Interviewer: What surface does this minibinder cover?

Designer: A mostly helical face of the bacterial ribonuclease VapC, where hydrophobic side chains lie among arginines and acidic residues. Structures and outcomes here are all computed, not measured.

Interviewer: The target sequence is: MRAVLDTNVIISRYLTPHGRVARIVDLWEADAFELIVSEVILSEYGRVLRYPRHRRVHRLTDTQLAELDDAFREFSELITPDETPAVIEDERDDDHFLAAAAAGRVDGLVTGDPHLLKLGIYRGIPILRPADFLARYFHE

The binder starts as: EEEVFLKMVKGDPDEWKQYSDDEIERMFLRYYDKLSEDDQDKALFWFIDWSIAQDGDPDDPRARRRRRRFR

The two are predicted to dock like this:
């Protein structure tokens, strides 16, 4: 099973490590599914983890953050999408998750972002809330 | 304070404006674990979006969209 995770799902593991959203990242760490990333996605994970408010909450050091950058790259399948189609004209920056999902032929795109969730499905790929992803693929 | 925090994350557009950034962070840290699982998801994604709006690079398009939401 293959998935793309929005940044807001990834960082949940470090802000609320015992919550339901964080469990998706725990499943990835346990090798329960393949995480699909692009260079743009990896860059966004690192950048958003380093925002000051997030740092105050997760309290990871610069060294620990660098180790996470390396782990996301090493333990994910890195793909390079072609050109990103203009699917959501007002929300073009969310298109990089859609591009990665299509190029990676994933079974789901997991997000908390209503703008992505509004699409419902993109090129046969369901766009799922964390609860719906867990229920569909992990019986939770 | 828990009831106030829930109203804030469920979409009252003026509720969060009555509190400082540090008060909002403290409410999140204090009350998140006490919420139902569904309310935890809502609170988490609200907090992330709000944090990005406050701290995100002005030139980052994803931060710009969240800033518009919390204007």
């Amino acid at each position: 099973m293959r998935a793309v995770l929005d940044t807001n799902v990834i960082i949940s593991r470090y802000l609320t490590p015992h919550g339901r959203v964080a469990r998706i990242v725990d499943l990835w760490e346990a090798d329960a599914f393949e995480l699909i990333v692009s260079e743009v996605i990896l860059s966004e994970y690192g950048r958003v983890l380093r925002y000051p408010r997030h740092r105050r909450v997760h309290r990871l050091t610069d060294t620990q953050l660098a180790e996470l950058d390396d782990a996301f790259r090493e333990f994910s399948e890195l793909i390079t999408p072609d050109e990103t189609p203009a699917v959501i004209e007002d929300e073009r920056d969310d298109d990089h998750f859609l591009a990665a999902a299509a190029a990676g032929r994933v079974d789901g795109l997991v997000t908390g972002d209503p703008h992505l969730l509004k699409l419902g499905i993109y090129r046969g790929i369901p766009i799922l809330r964390p609860a719906d992803f867990l229920a569909r693929y992990f019986h939770e | 304070e828990e009831e106030v925090f829930l109203k804030m994350v469920k979409g009252d557009p003026d509720e969060w404006k009555q509190y400082s950034d540090d008060e909002i962070e403290r409410m999140f840290l204090r009350y998140y674990d006490k919420l139902s699982e569904d309310d935890q998801d809502k609170a988490l994604f609200w907090f992330i979006d709000w944090s990005i709006a406050q701290d995100g690079d002005p030139d980052d398009p994803r931060a710009r969209r969240r800033r518009r939401r919390f204007r």

What do the binder mutations L44→W and F45→H do?

Designer: Both sit in helix 3, L44 against target S12, L15, T16 and V21, and F45 against a patch including V9, V21 and P130. Predicted binding is much weaker. Tryptophan shifts toward that patch, while histidine moves toward target D113, probably a poorer fit to the hydrophobic surface.

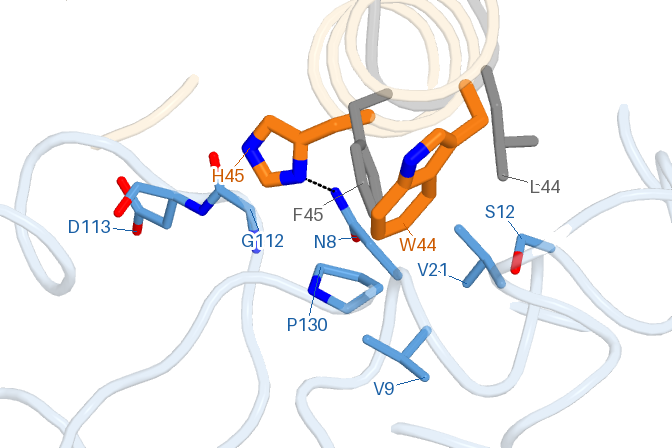
L44→W and F45→H near target V9, V21 and G112, with old side chains gray, new ones orange and target residues blue. Dashes in these pictures mark polar contacts in a single prediction; the text counts only contacts that most of the models share.

Interviewer: And L44→H with F47→Y?

Designer: L44 covers the patch around target L15, while F47, a turn along, rests on target R53 and V57. The pair is predicted to be harmless, though it isn't kept. Tyrosine makes little contact, but histidine hydrogen-bonds to target T16 and the N8 backbone, perhaps compensating.

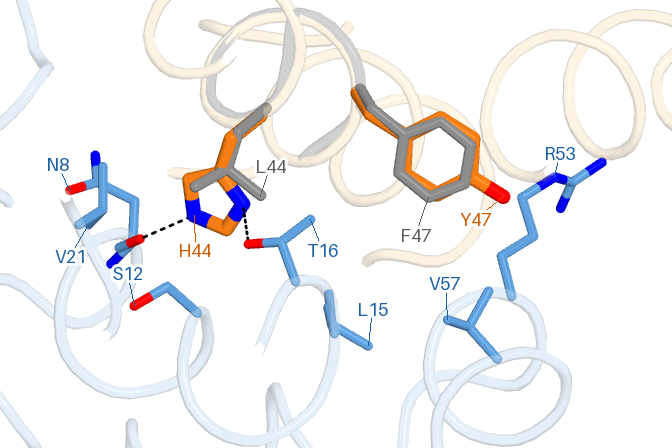
L44→H and F47→Y near target N8, T16, R53 and V57.

Interviewer: What about I52→V and F70→R?

Designer: I52 in helix 3 meets target V48 and Y51; F70 in helix 4 has no lasting contact. This is expected to hurt badly. Valine loses V48 and arginine finds no partner, which hardly explains so large a drop.

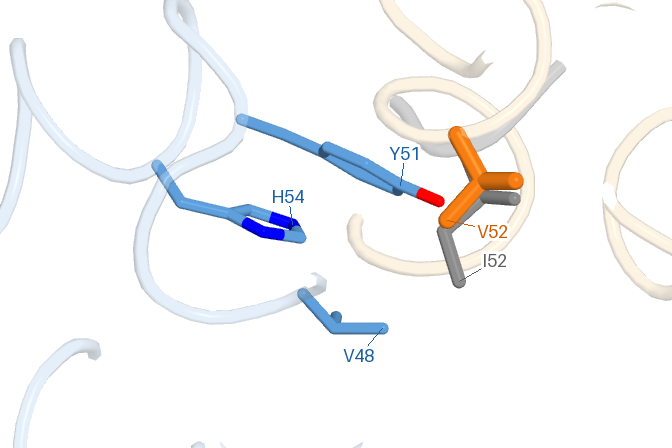
I52→V near target V48, Y51 and H54.

Interviewer: F28→I with D41→N?

Designer: F28 in helix 2 touches target T16, and D41 in helix 3 pairs with target R20. The mutations are predicted to destabilize the complex greatly. Both contacts vanish, so lost reach, lost charge or both may be responsible.

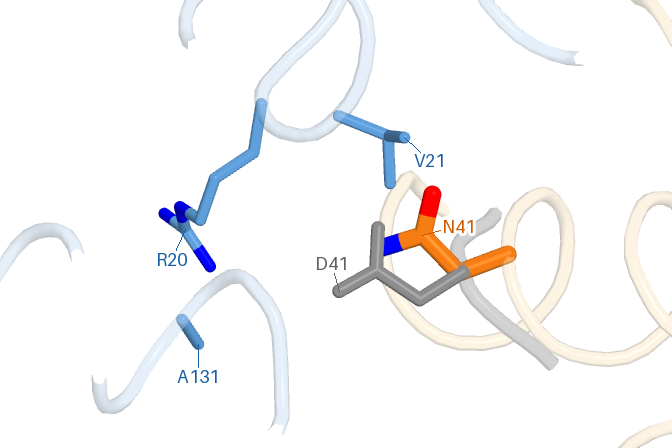
D41→N near target R20 and V21.

Interviewer: How do D21→K and R65→K fare?

Designer: D21 in helix 2 forms a salt bridge with target R53, and R65 in helix 4 with target E91, D94 and D113. Predicted binding is weaker. Only the D94 bridge survives, suggesting poorer charge matching.

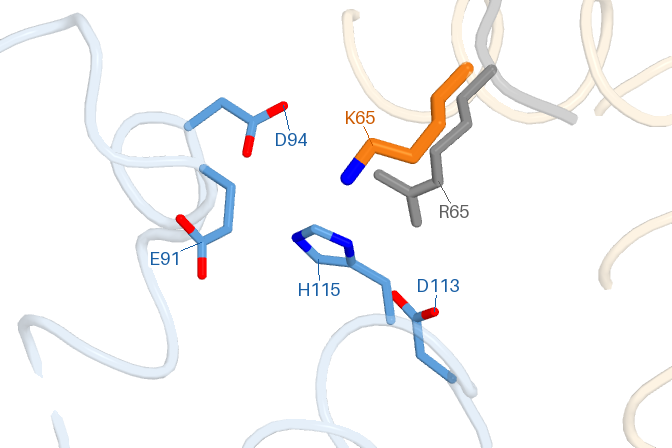
R65→K near target E91, D94 and D113.

Interviewer: E37→D and F47→I?

Designer: E37 in helix 3 pairs with target R20, and F47 lies against target R53 and V57. The change is predicted to impair binding. Both replacements merely graze the target, plausibly because they are shorter.

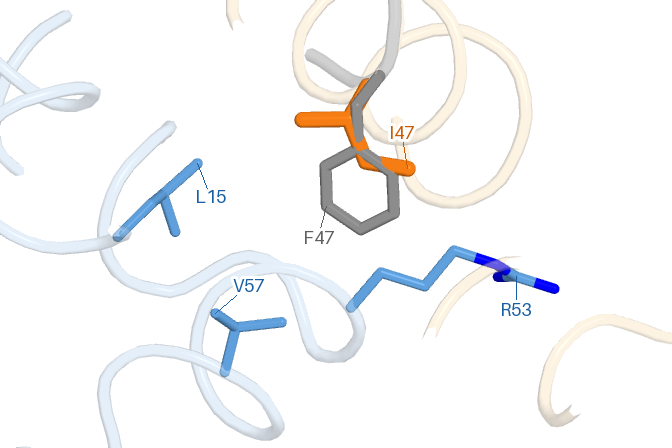
F47→I near target L15, R53 and V57.

Interviewer: What if F47→H comes with D60→L?

Designer: Besides F47's packing, this alters a loop aspartate that engages target R47 and Y51. It is predicted to be very harmful. Histidine retains target R53 but loses V57, and leucine settles against target E44. Giving up the loop's polar bonds may contribute.

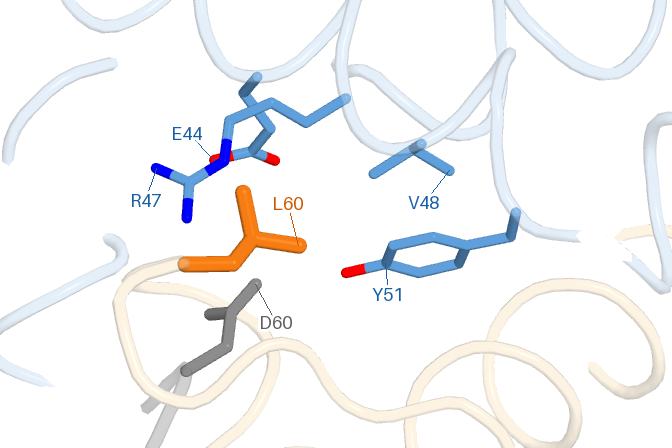
D60→L near target E44, R47 and Y51.

Interviewer: And L44→V with D55→E?

Designer: L44 touches target S12, L15, T16 and V21; D55, ending helix 3, meets target P52 and the R53 backbone. Predicted binding is stronger, and this becomes the working design. Valine keeps S12 and T16, glutamate adds a salt bridge to R53, and binder D49 hydrogen-bonds to target N8. Less bulk may let the helix settle, or the longer acid may reach better.

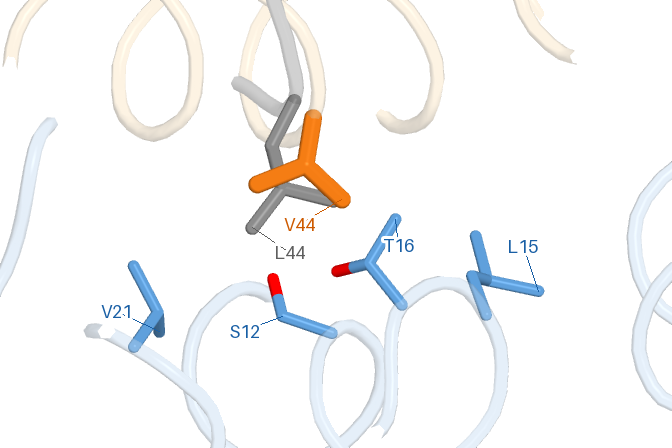
L44→V near target S12, L15, T16 and V21.

Interviewer: L29→P and E37→R?

Designer: L29 in helix 2 leans on target V57, while E37 pairs with target R20. These are expected to hurt severely. Proline loses the contact and may distort the helix, and arginine puts like charge against R20.

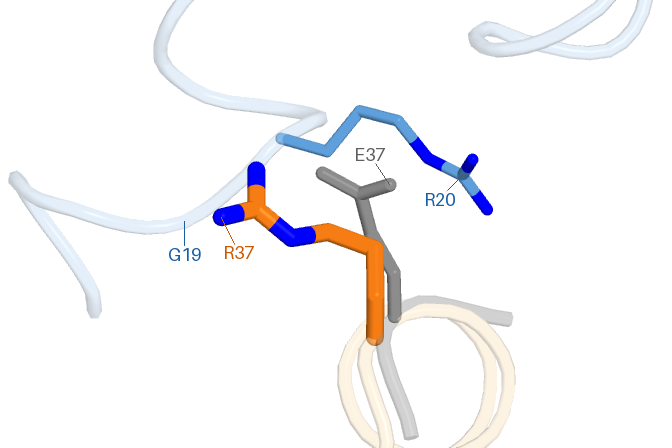
E37→R near target G19 and R20.

Interviewer: What about D21→P with S51→V?

Designer: D21 now only brushes target R53, and S51 in helix 3 contacts target R53 and H54. The pair is predicted to be helpful and joins the working design. Valine adds packing with target Y51, a plausible source of the gain, though the mutations aren't separated. Proline stays peripheral, early in helix 2, where its ring is usually easier to accommodate.

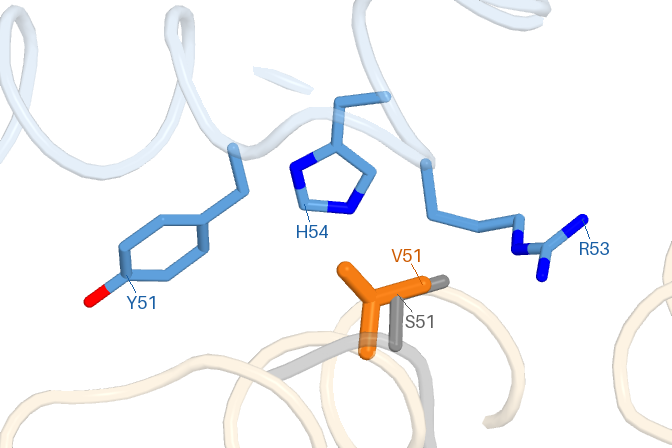
S51→V near target Y51, R53 and H54.

Interviewer: P61→A and R71→Q?

Designer: Neither P61 in helix 4 nor the terminal R71 holds a steady contact in the working design. Predicted binding is about the same, and neither is kept. The replacements also stay clear of the target, which is probably why.

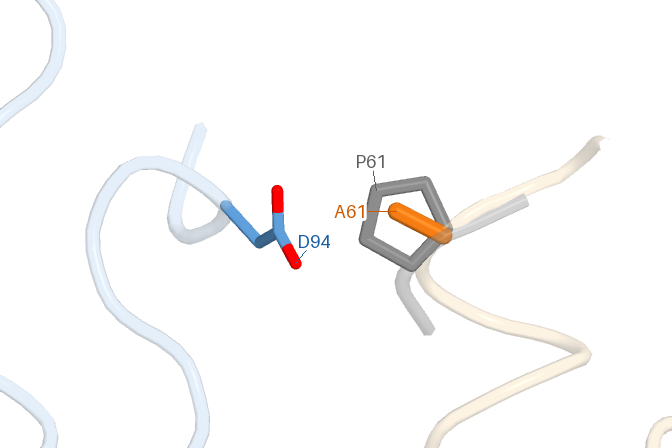
P61→A near target D94.

Interviewer: And P61→A with S36→D?

Designer: S36, in a loop, is likewise off the interface. This is predicted to be harmless, presumably because neither new residue engages the target. The working design stays.

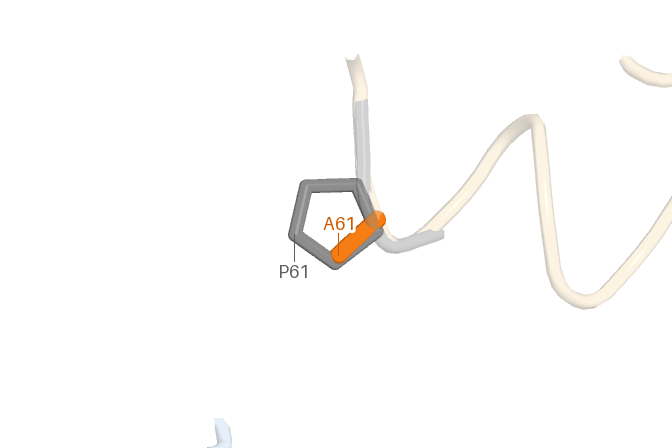
P61→A, with no target residue close enough to show.

Interviewer: How about F28→Y and R62→S?

Designer: F28 touches target T16, and R62 in helix 4 bridges target D6 and E44. Predicted binding is far weaker. Tyrosine keeps T16, but serine offers only a hydrogen bond to E44, making the lost positive charge the likelier cause.

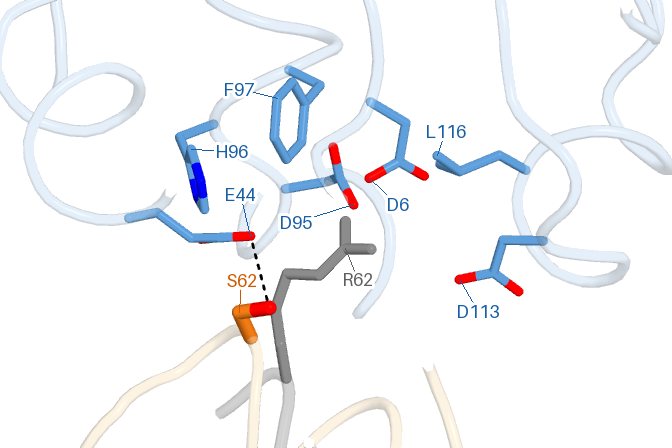
R62→S near target D6, E44 and D113.

Interviewer: E37→F with E55→K?

Designer: E37 pairs with target R20, and E55 lies along target Y51, P52 and R53. The mutations are predicted to destabilize the complex. Phenylalanine scarcely reaches R20 and lysine retains only Y51. Acids probably suit these arginine surroundings better.

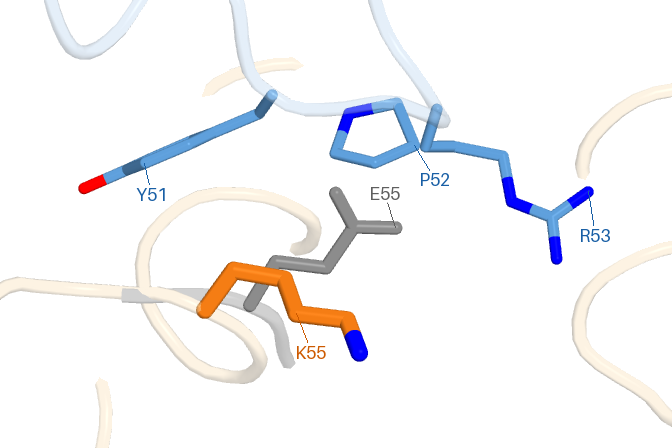
E55→K near target Y51, P52 and R53.

Interviewer: D60→E and R65→T?

Designer: D60 pairs with target R47, while R65 now just skims target D113. They are expected neither to help nor hurt, and aren't kept. Glutamate preserves the bridge and hydrogen-bonds to target Y51; threonine touches target E91. Retaining the loop's charge may be enough.

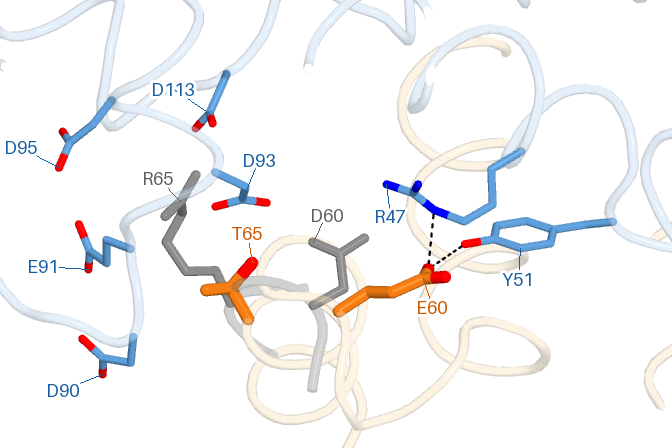
D60→E and R65→T near target R47, Y51 and E91.

Interviewer: What do Y32→H and G56→M do?

Designer: Y32 in helix 2 rests on target T16, and G56 in a loop grazes target Y51. They are predicted to be harmful. Both contacts persist, so they don't explain it; perhaps the turn needs glycine's flexibility.

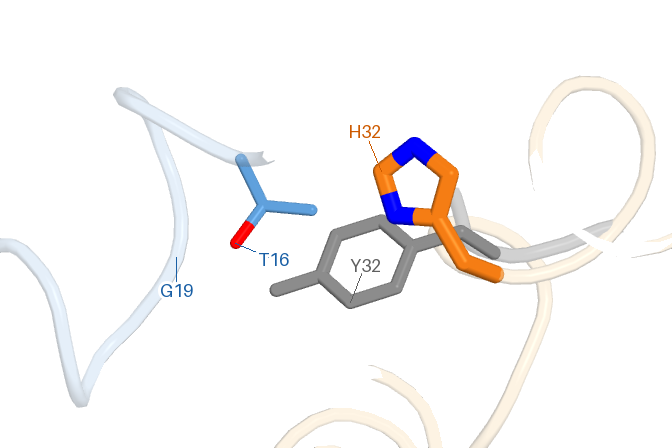
Y32→H near target T16 and G19.

Interviewer: D57→E with R66→Y?

Designer: D57 in that loop and R66 in helix 4 lightly touch target Y51 and D113, respectively. Predicted binding hardly changes, and the working design stands. Tyrosine hydrogen-bonds to D113, but bonds to target N8 disappear elsewhere, possibly cancelling the gain.

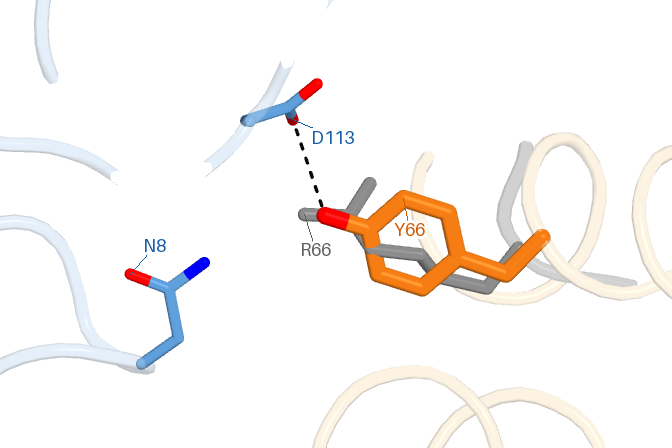
R66→Y near target N8 and D113.

Interviewer: And F45→Y with I52→A?

Designer: F45 covers target N8, V9, V21, G112 and P130, and I52 meets target V48 and Y51. The pair is predicted to be harmless but isn't adopted. Alanine nearly loses contact, while tyrosine adds hydrogen bonds to target D6 and the G112 backbone. Those may compensate, or I52's packing may be dispensable.

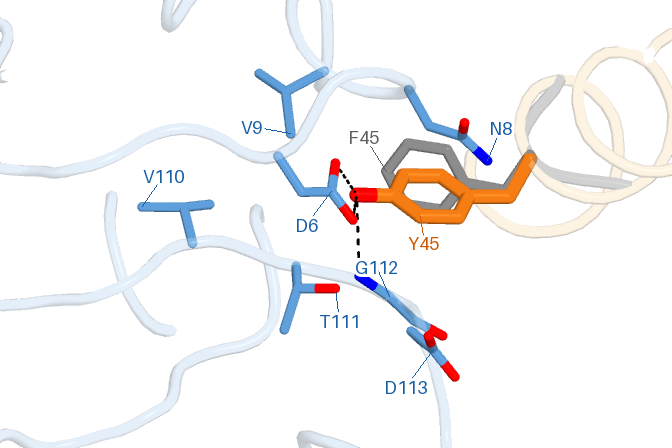
F45→Y near target D6, N8, V9 and G112.

Interviewer: What about D38→S and V51→L?

Designer: D38 in helix 3 pairs with target R20, and V51 fits against target Y51, R53 and H54. This is predicted to impair binding sharply. Serine loses the bridge and leucine loses target Y51, so charge, shape or both could matter.

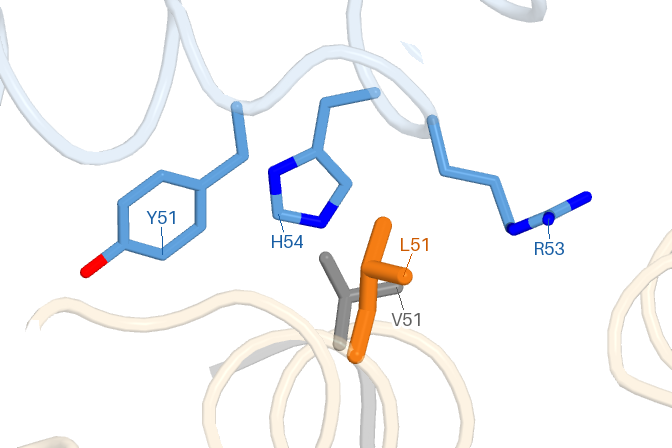
V51→L near target Y51, R53 and H54.

Interviewer: Which design comes out best overall?

Designer: The one carrying D21→P, L44→V, S51→V and D55→E. Its predicted binding is stronger than the starting design's, and its interface is modelled confidently. Its sequence is: EEEVFLKMVKGDPDEWKQYSPDEIERMFLRYYDKLSEDDQDKAVFWFIDWVIAQEGDPDDPRARRRRRRFR

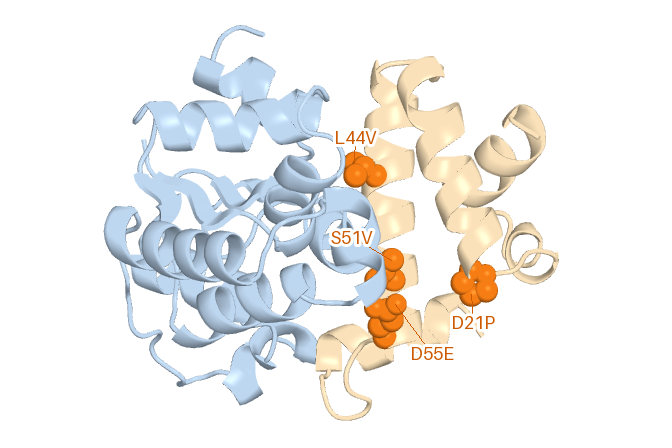
The final complex, with the target pale blue, the binder pale orange and side chains that differ from the start as orange spheres.

Interviewer: So what does this target want from a binder?

Designer: The predictions favor a hydrophobic face on helix 3, with compact valines at binder positions 44 and 51, aromatic rings at 45 and 47, and isoleucine at 48. Around it they favor complementary charges: acids at 37, 38 and 41 for target R20, at 22, 25 and 55 around target R53, and at 60 for target R47, plus arginine at 62 for target D6 and E44.

They disfavor removing or reversing those charges where tested, tryptophan at binder position 44, leucine at 51 and proline within helix 2 at 29. Since the mutations come in pairs, each single-position preference remains an inference.